# Substitutions in a minibinder for an ACT domain-containing protein

Our target is an ACT domain-containing protein from a Phycisphaerae bacterium, or possibly one domain of it.

Target sequence: MAEIRQHIVAEVHDEAGKLSELTDRIKFAGVNIQAMCGWSEKGRGHVMFLTDDNDKAVEAIGPVVDNVRTEEVVCVMVPNRPGALSEVAHKVGDIGIFIKAIYAGPDDETEAMIILSTDNNARAVAEIA

Starting binder: SDDDYVVLMRLRDKNGREFQIIAKRSDEDDEDFDRALSRVAAKVLSGAVDEEYEDDDEDIEVPEGWVLVAELEIDGVEFFIAKRRS

This is the structural model for those sequences.
Amino acid sequence: MAEIRQHIVAEVHDEAGKLSELTDRIKFAGVNIQAMCGWSEKGRGHVMFLTDDNDKAVEAIGPVVDNVRTEEVVCVMVPNRPGALSEVAHKVGDIGIFIKAIYAGPDDETEAMIILSTDNNARAVAEIA
Amino acid sequence: SDDDYVVLMRLRDKNGREFQIIAKRSDEDDEDFDRALSRVAAKVLSGAVDEEYEDDDEDIEVPEGWVLVAELEIDGVEFFIAKRRS
């Protein structure tokens, strides 16, 4: 139900078309992007990717980003119904774990994936299970 | 009861600032709730929440050491954001 994975974190100059350039490079390398999240802060773009081959994705985008690395995340499969996210949030929050990033992964009619980075991912996984 | 407010998430941004997202327990069953919650969380973590909100609104209680900094309505769902006093 919950597991530790790695996702990609990249920093870029905030330019028109940059996100599309990153996703195009990853897809051209034959890598599937399973989830992504991006935002801008003070002229910098920040992007997170969950992929099925992070090494290839990092190689593909490395030439066009300011910084790229992989980091640990928790991937949670939940029923795709109202309140599923809040139930995960309650479990993690009740034991005092702080969330540092959260975004949506793939879903279907029965299940949805939540991706979160916390200040204690191993403990978060154990609590969610 | 349906009017109880609960802390849904505890967030820490990249600068170490700590926040709580608070909502009505009864709203958790709303079909838009999870999407709204994820949008609020993204807004808080990106730094887009106004920190100079007045805290004399007595609609909800926040824990000691925390101050209410925002009230938001997203997708028809009301959220309150508290920040740890520095």

Every structure and outcome you will meet here is a computed prediction, not a laboratory measurement.

## The binder's first strand and its neighbours

We begin with R12S, which is predicted to diminish binding. On the binder's first strand, R12 lies against target F98, shares a backbone hydrogen bond with target I99 and forms a salt bridge with target D119. Serine keeps the F98 and I99 contacts but has no charge to offer D119, which probably explains the cost. The parent sequence, meaning our best design so far, stays as it is.

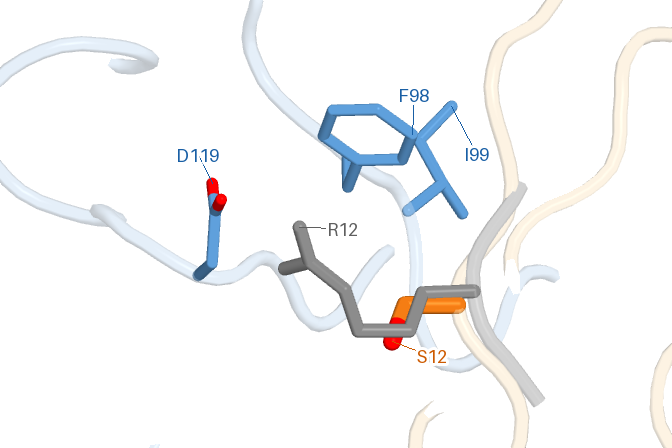
R12S, with the old side chain in gray, the new one in orange, and target F98, I99 and D119 in blue. Dashes in these pictures mark polar contacts in a single prediction; a bond that most other predictions lack is treated as absent in the text.

At the same position, R12Y is predicted to be very harmful. Tyrosine replaces a flexible, positive side chain with a bulky, neutral ring that cannot form the salt bridge. The binder is no longer placed reliably, so we cannot tell what the ring would touch.

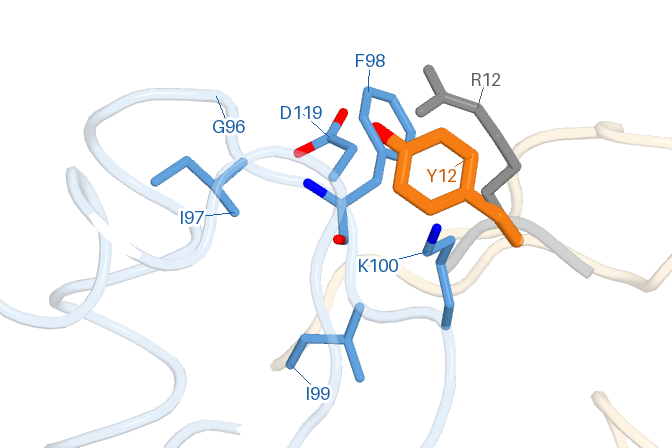
R12Y laid onto the parent's pose, near target F98, I99, K100 and D119.

The next step, R10L/R12A, is far inferior by the score. Binder R10 hydrogen-bonds to the backbone of target G93 and I99 and rests against G96 and F98. With both first-strand arginines gone, the binding geometry becomes uncertain. Losing their polar contacts is a plausible cause, though we cannot divide the blame.

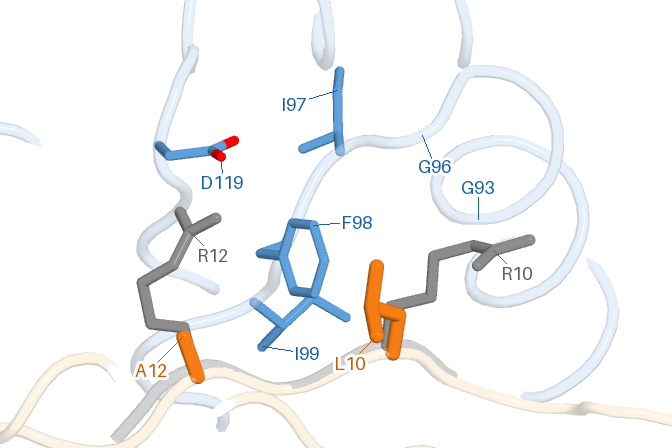
R10L/R12A superimposed on the parent's pose, with target G93, F98, I99 and D119.

R10Y/E18F/R25H is predicted to diminish binding sharply. Y10 keeps the backbone pairing with target I99 and touches G93 and F98, but the hydrogen bond to G93 disappears. On the binder's second strand, F18 meets target F98 as glutamate does, while position 25, in the first helix, has no lasting contact either way. The missing hydrogen bond is one suspect.

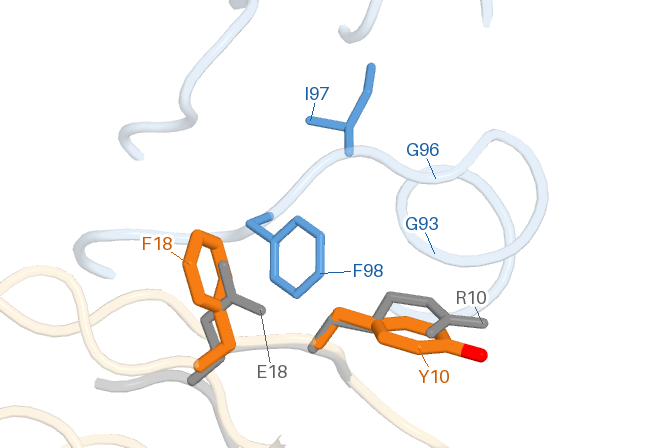
R10Y and E18F beside target G93, G96, I97 and F98.

## Around the second helix

Now take E31M, which is predicted to be harmless but brings no gain. This binder loop position only grazes target P82, whether it is charged or hydrophobic, so its chemistry may matter little. We keep E31.

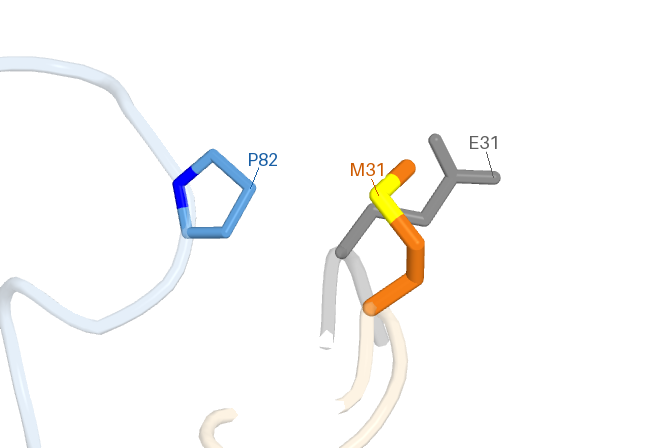
E31M next to target P82.

With L8I/E18A/L37A, the design is far inferior by the score. In the parent sequence, L8 leans on target H90, E18 on target F98, and L37, from the second helix, on target L85 and S86. The variant has no dependable placement. The alanines may remove too much packing surface, though isoleucine's different branching could also contribute.

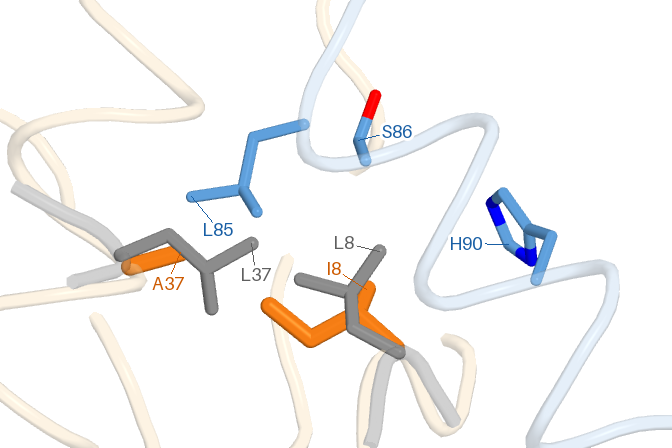
L8I and L37A laid onto the parent's pose, with target L85, S86 and H90.

V7H/R12H/S38W is predicted to do great harm. Binder V7, on the first strand, and S38, on the second helix, only brush target H90 and L85, respectively. Both grow larger just as the arginine that pairs with target D119 is removed. Crowding and lost charge are possibilities, but the modelled complex is too uncertain to separate them.

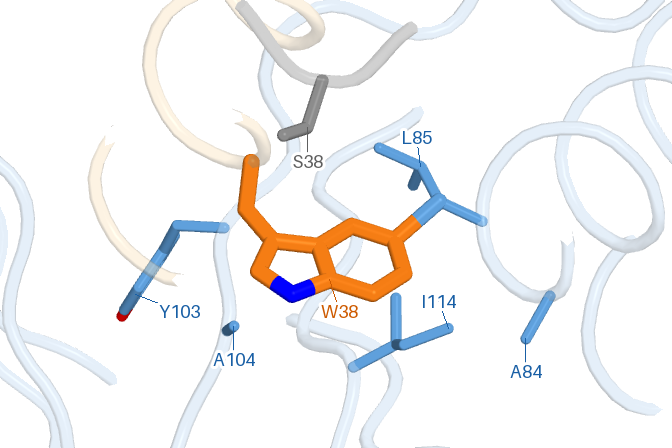
S38W among target A84, L85, Y103, A104 and I114.

## The binder's sheet and adjoining loops

The single substitution A70S is predicted to boost binding. Position 70 sits on the binder's third strand, and neither alanine nor the more polar serine holds a contact with the target. The contacts do not explain this gain. S70 becomes part of the parent sequence.

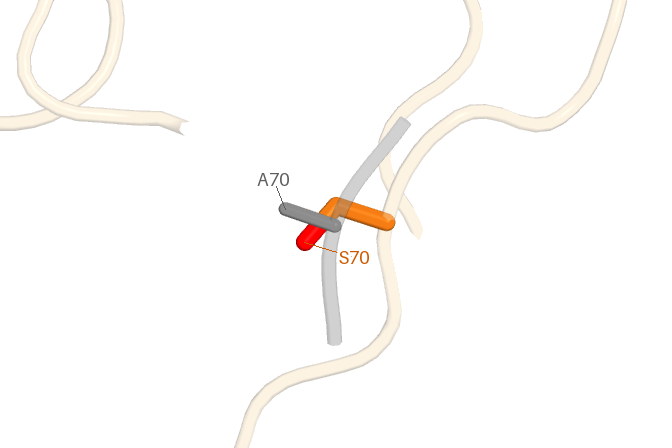
A70S, with no target residue close enough to be drawn.

Against that new parent, R12E is inferior by the score. The backbone bond to target I99 and the contact with F98 both survive, but the salt bridge gives way to a negative charge close to target D119. Lost attraction, perhaps with added repulsion, is the natural reading and agrees with R12S.

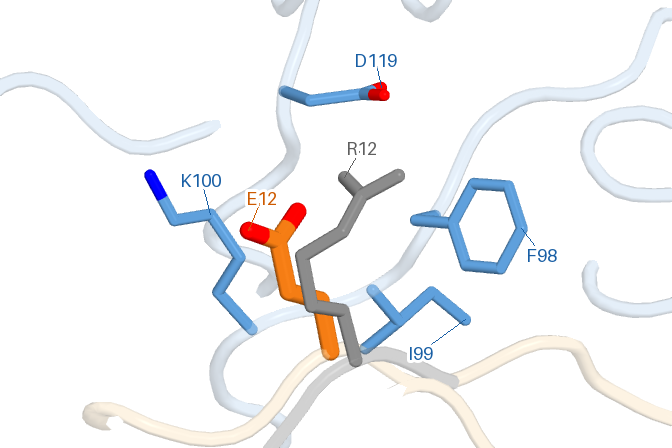
R12E with target F98, I99, K100 and D119.

Next comes E18R/A41G, predicted to diminish binding greatly. R18 still lies against target F98, and binder R10 gains contact with target G93, while position 41 loses its light touch on target I102. Glycine tends to destabilize helices and might loosen the binder's second helix here, but this step does not isolate it.

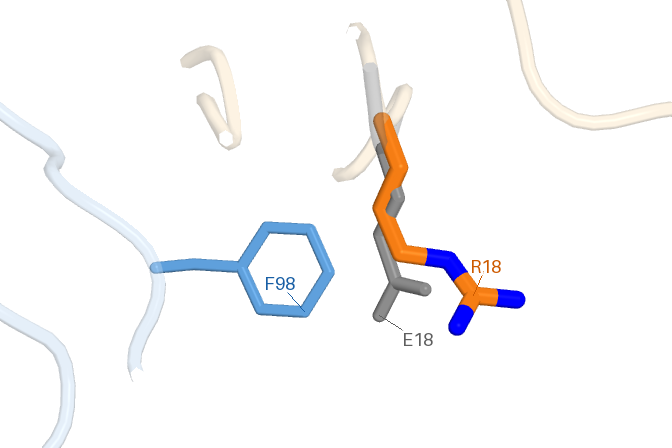
E18R beside target F98.

K14N/F33Q comes out far inferior by the score. In the parent sequence, K14 reaches from a loop to form a salt bridge with target E41, and F33, in the second helix, presses on target S86. Neutral amides replace both the charge and the ring, and no trustworthy arrangement emerges. Either loss could be responsible.

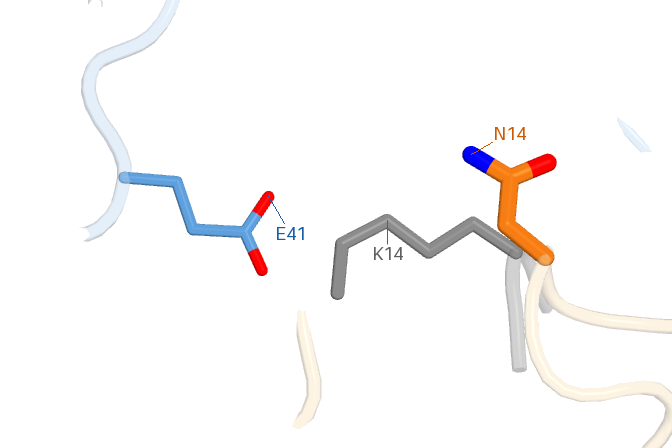
K14N overlaid on the parent's pose, near target E41.

Now consider L8V/R12E/N15D, which is predicted to be helpful. The smaller V8 contacts target S86 in place of H90, and binder R10 settles against target G93. D15, in a loop, makes no sustained contact, just like the asparagine it replaces. E12 keeps its backbone bond to target I99, but leaves F98 and sits near the like charge of D119. Binder L45 also loses touch with target A101.

Recall that R12E alone is unfavorable. L8V, N15D or both apparently offset its cost, and all three substitutions enter the parent sequence.

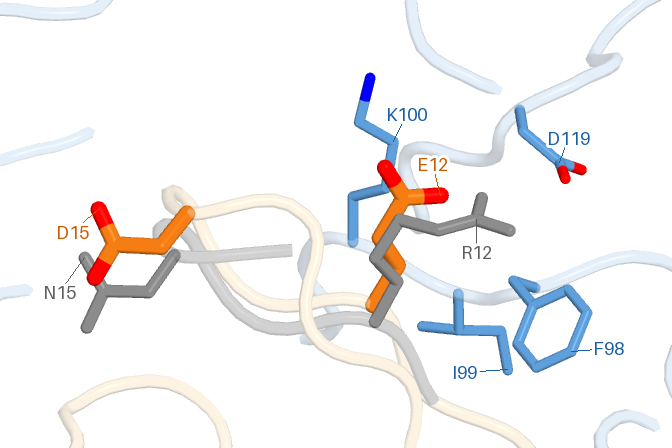
R12E and N15D, shown with target F98, I99, K100 and D119.

E12K/E18R/A41S is predicted to leave binding about unchanged. K12 recovers the contact with target F98 and the salt bridge to D119. R18 stays against F98, and S41 skims target I102 much as alanine does. You might expect the restored bridge to pay off, and the contacts do not tell us why there is no net gain. The parent sequence stands.

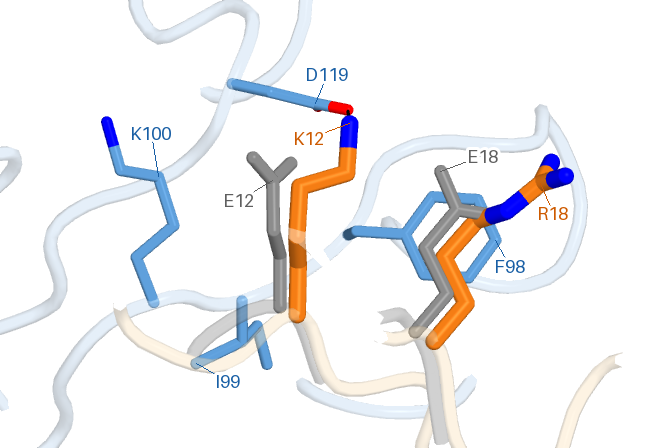
E12K and E18R near target F98, I99, K100 and D119.

## Along the target's F98 to I102 segment and W39

A41Q/L45A is predicted to be severely harmful. Both positions lie on the binder's second helix, where A41 just reaches target I102 and L45 rests on target K100. Glutamine needs more room, and alanine gives up most of leucine's hydrophobic surface. Either could upset the fit, although the variant's position is too doubtful to show how.

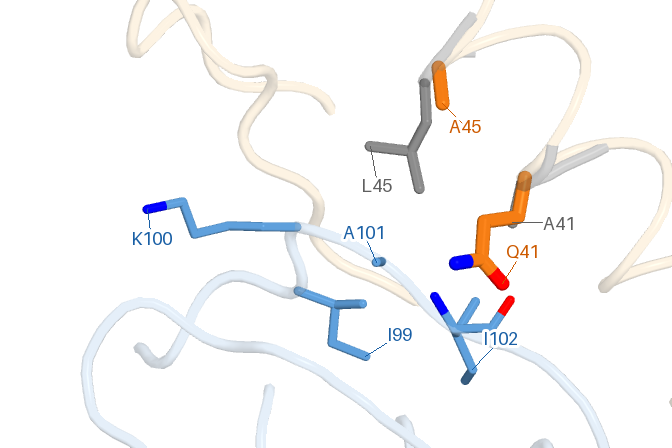
A41Q/L45A laid onto the parent's pose, along target I99, K100, A101 and I102.

By the score, E12D/D29N/S46H is far inferior. In the parent sequence, E12 pairs with the backbone of target I99, D29 in the first helix grazes target P82, and S46 in the second helix sits against target W39. The new complex cannot be modelled with confidence. Aspartate is generally less suited to a strand, and histidine may be too large beside W39, but both ideas are conjecture.

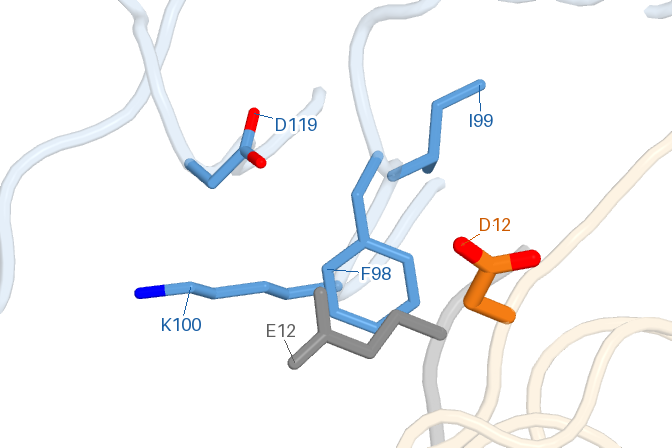
E12D with target F98, I99, K100 and D119.

R10I/E18D/R84H is predicted to diminish binding steeply. All three original residues meet target F98, though binder R84, on the fourth strand, does so only faintly. The variant's placement is unresolved. Isoleucine lacks arginine's hydrogen-bonding side chain, as do the leucine and tyrosine tried here earlier, which suggests a role for R10 without proving it.

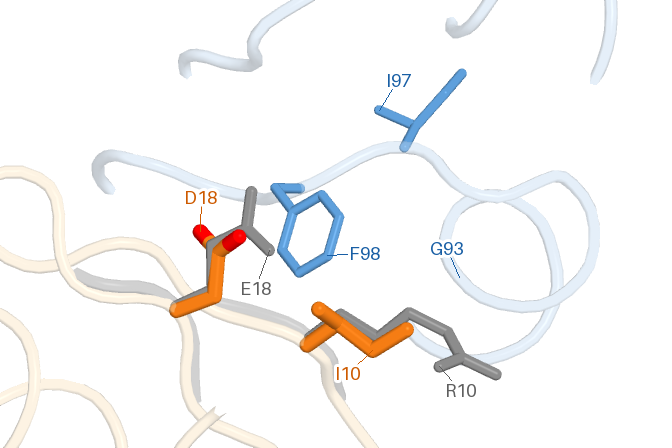
R10I and E18D superimposed on the parent's pose, with target G93, I97 and F98.

On its own, L45F is predicted to be harmful. The ring keeps leucine's contact with target K100, but other contacts shift. Binder M9 now touches target I102, binder S38 hydrogen-bonds to that residue's backbone, and binder A42 meets target W39. Meanwhile, V8 loses target S86, and R10 loses both its hydrogen bond and its packing with target G93. The larger side chain seems to force an unfavorable trade.

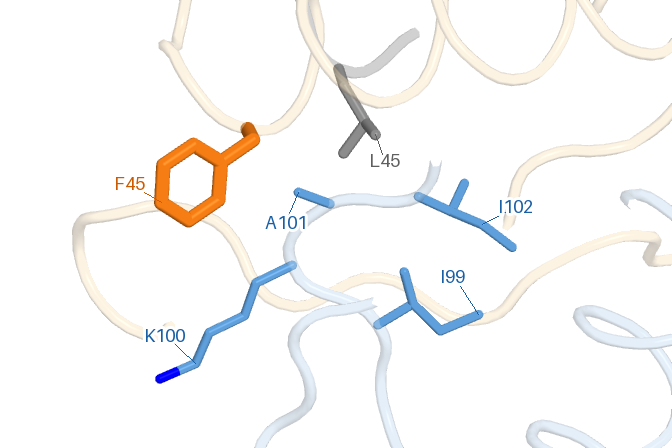
L45F beside target I99, K100, A101 and I102.

The pair E18R/E58P is superior by the score. R18 keeps the contact with target F98 and now forms a salt bridge with target D119, while binder L45 regains target A101. Position 58, in a binder loop, has no persistent contact before or after.

The bridge is an appealing explanation, since R18 does not form it in either earlier combination. Still, proline may contribute by stiffening its loop. Both substitutions join the parent sequence.

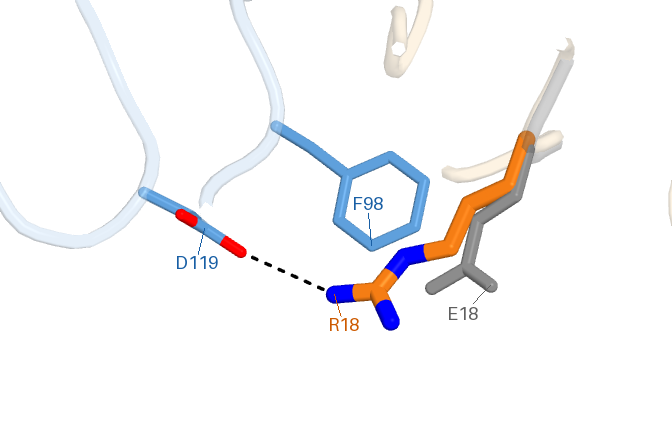
E18R with target F98 and D119.

## The start of the target's helix

D34W is predicted to diminish binding. From the binder's second helix, D34 hydrogen-bonds to the backbone of target G83, A84, L85 and S86, and nestles against G83 and L85. This looks like a helix cap, in which a carboxylate satisfies the exposed NH groups where a helix begins. Tryptophan touches target L85 and I114 but loses those bonds, and its packing apparently does not repay them. We keep D34.

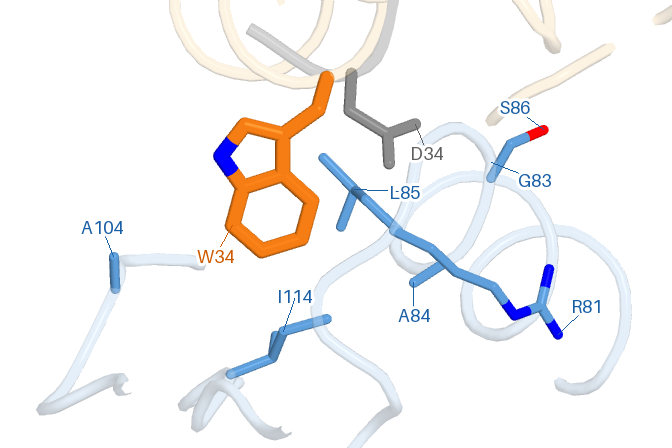
D34W among target G83, A84, L85, S86 and I114.

## The interface as a whole

The best design carries L8V/R12E/N15D/E18R/E58P/A70S. It is far superior to the start by the score, and its interface is predicted with confidence.

Final binder: SDDDYVVVMRLEDKDGRRFQIIAKRSDEDDEDFDRALSRVAAKVLSGAVDEEYEDDDPDIEVPEGWVLVSELEIDGVEFFIAKRRS

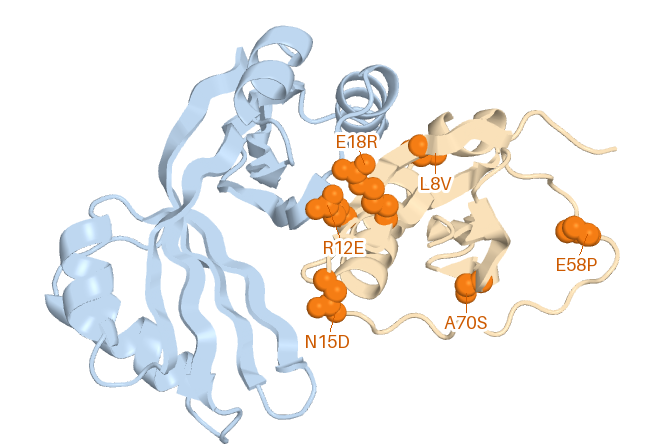
The whole final complex, with the target in pale blue, the binder in pale orange and side chains that differ from the start as orange spheres.

So what does this target want? The predictions favor a binder strand that pairs with the backbone of target I99 through positions 10 and 12. Hydrophobic M9 and L11 cover I99, and R10 hydrogen-bonds to target G93. Every variant replacing R10 fares much worse, though always with other substitutions present.

They also generally favor a positive side chain near target D119, supplied at first by R12 and in the end by R18, although a salt bridge there does not guarantee a gain. Binder R10, R18 and W66 gather around target F98, and binder K14 pairs with target E41.

At the target's helix, the favored design caps the backbone with D34 and sets hydrophobic V8, F33 and L37 against the L85 and S86 patch, while binder V6 and E28 meet target H90. Farther along, it keeps a small residue at 41, leucine at 45 against target K100 and A101, and serine at 46 beside target W39.

The predictions argue directly against tyrosine at 12, tryptophan at 34 and phenylalanine at 45. More tentatively, because the evidence comes from combined substitutions, they discourage trimming L37 or L45 to alanine, giving up K14 or F33, and placing glycine or glutamine at 41.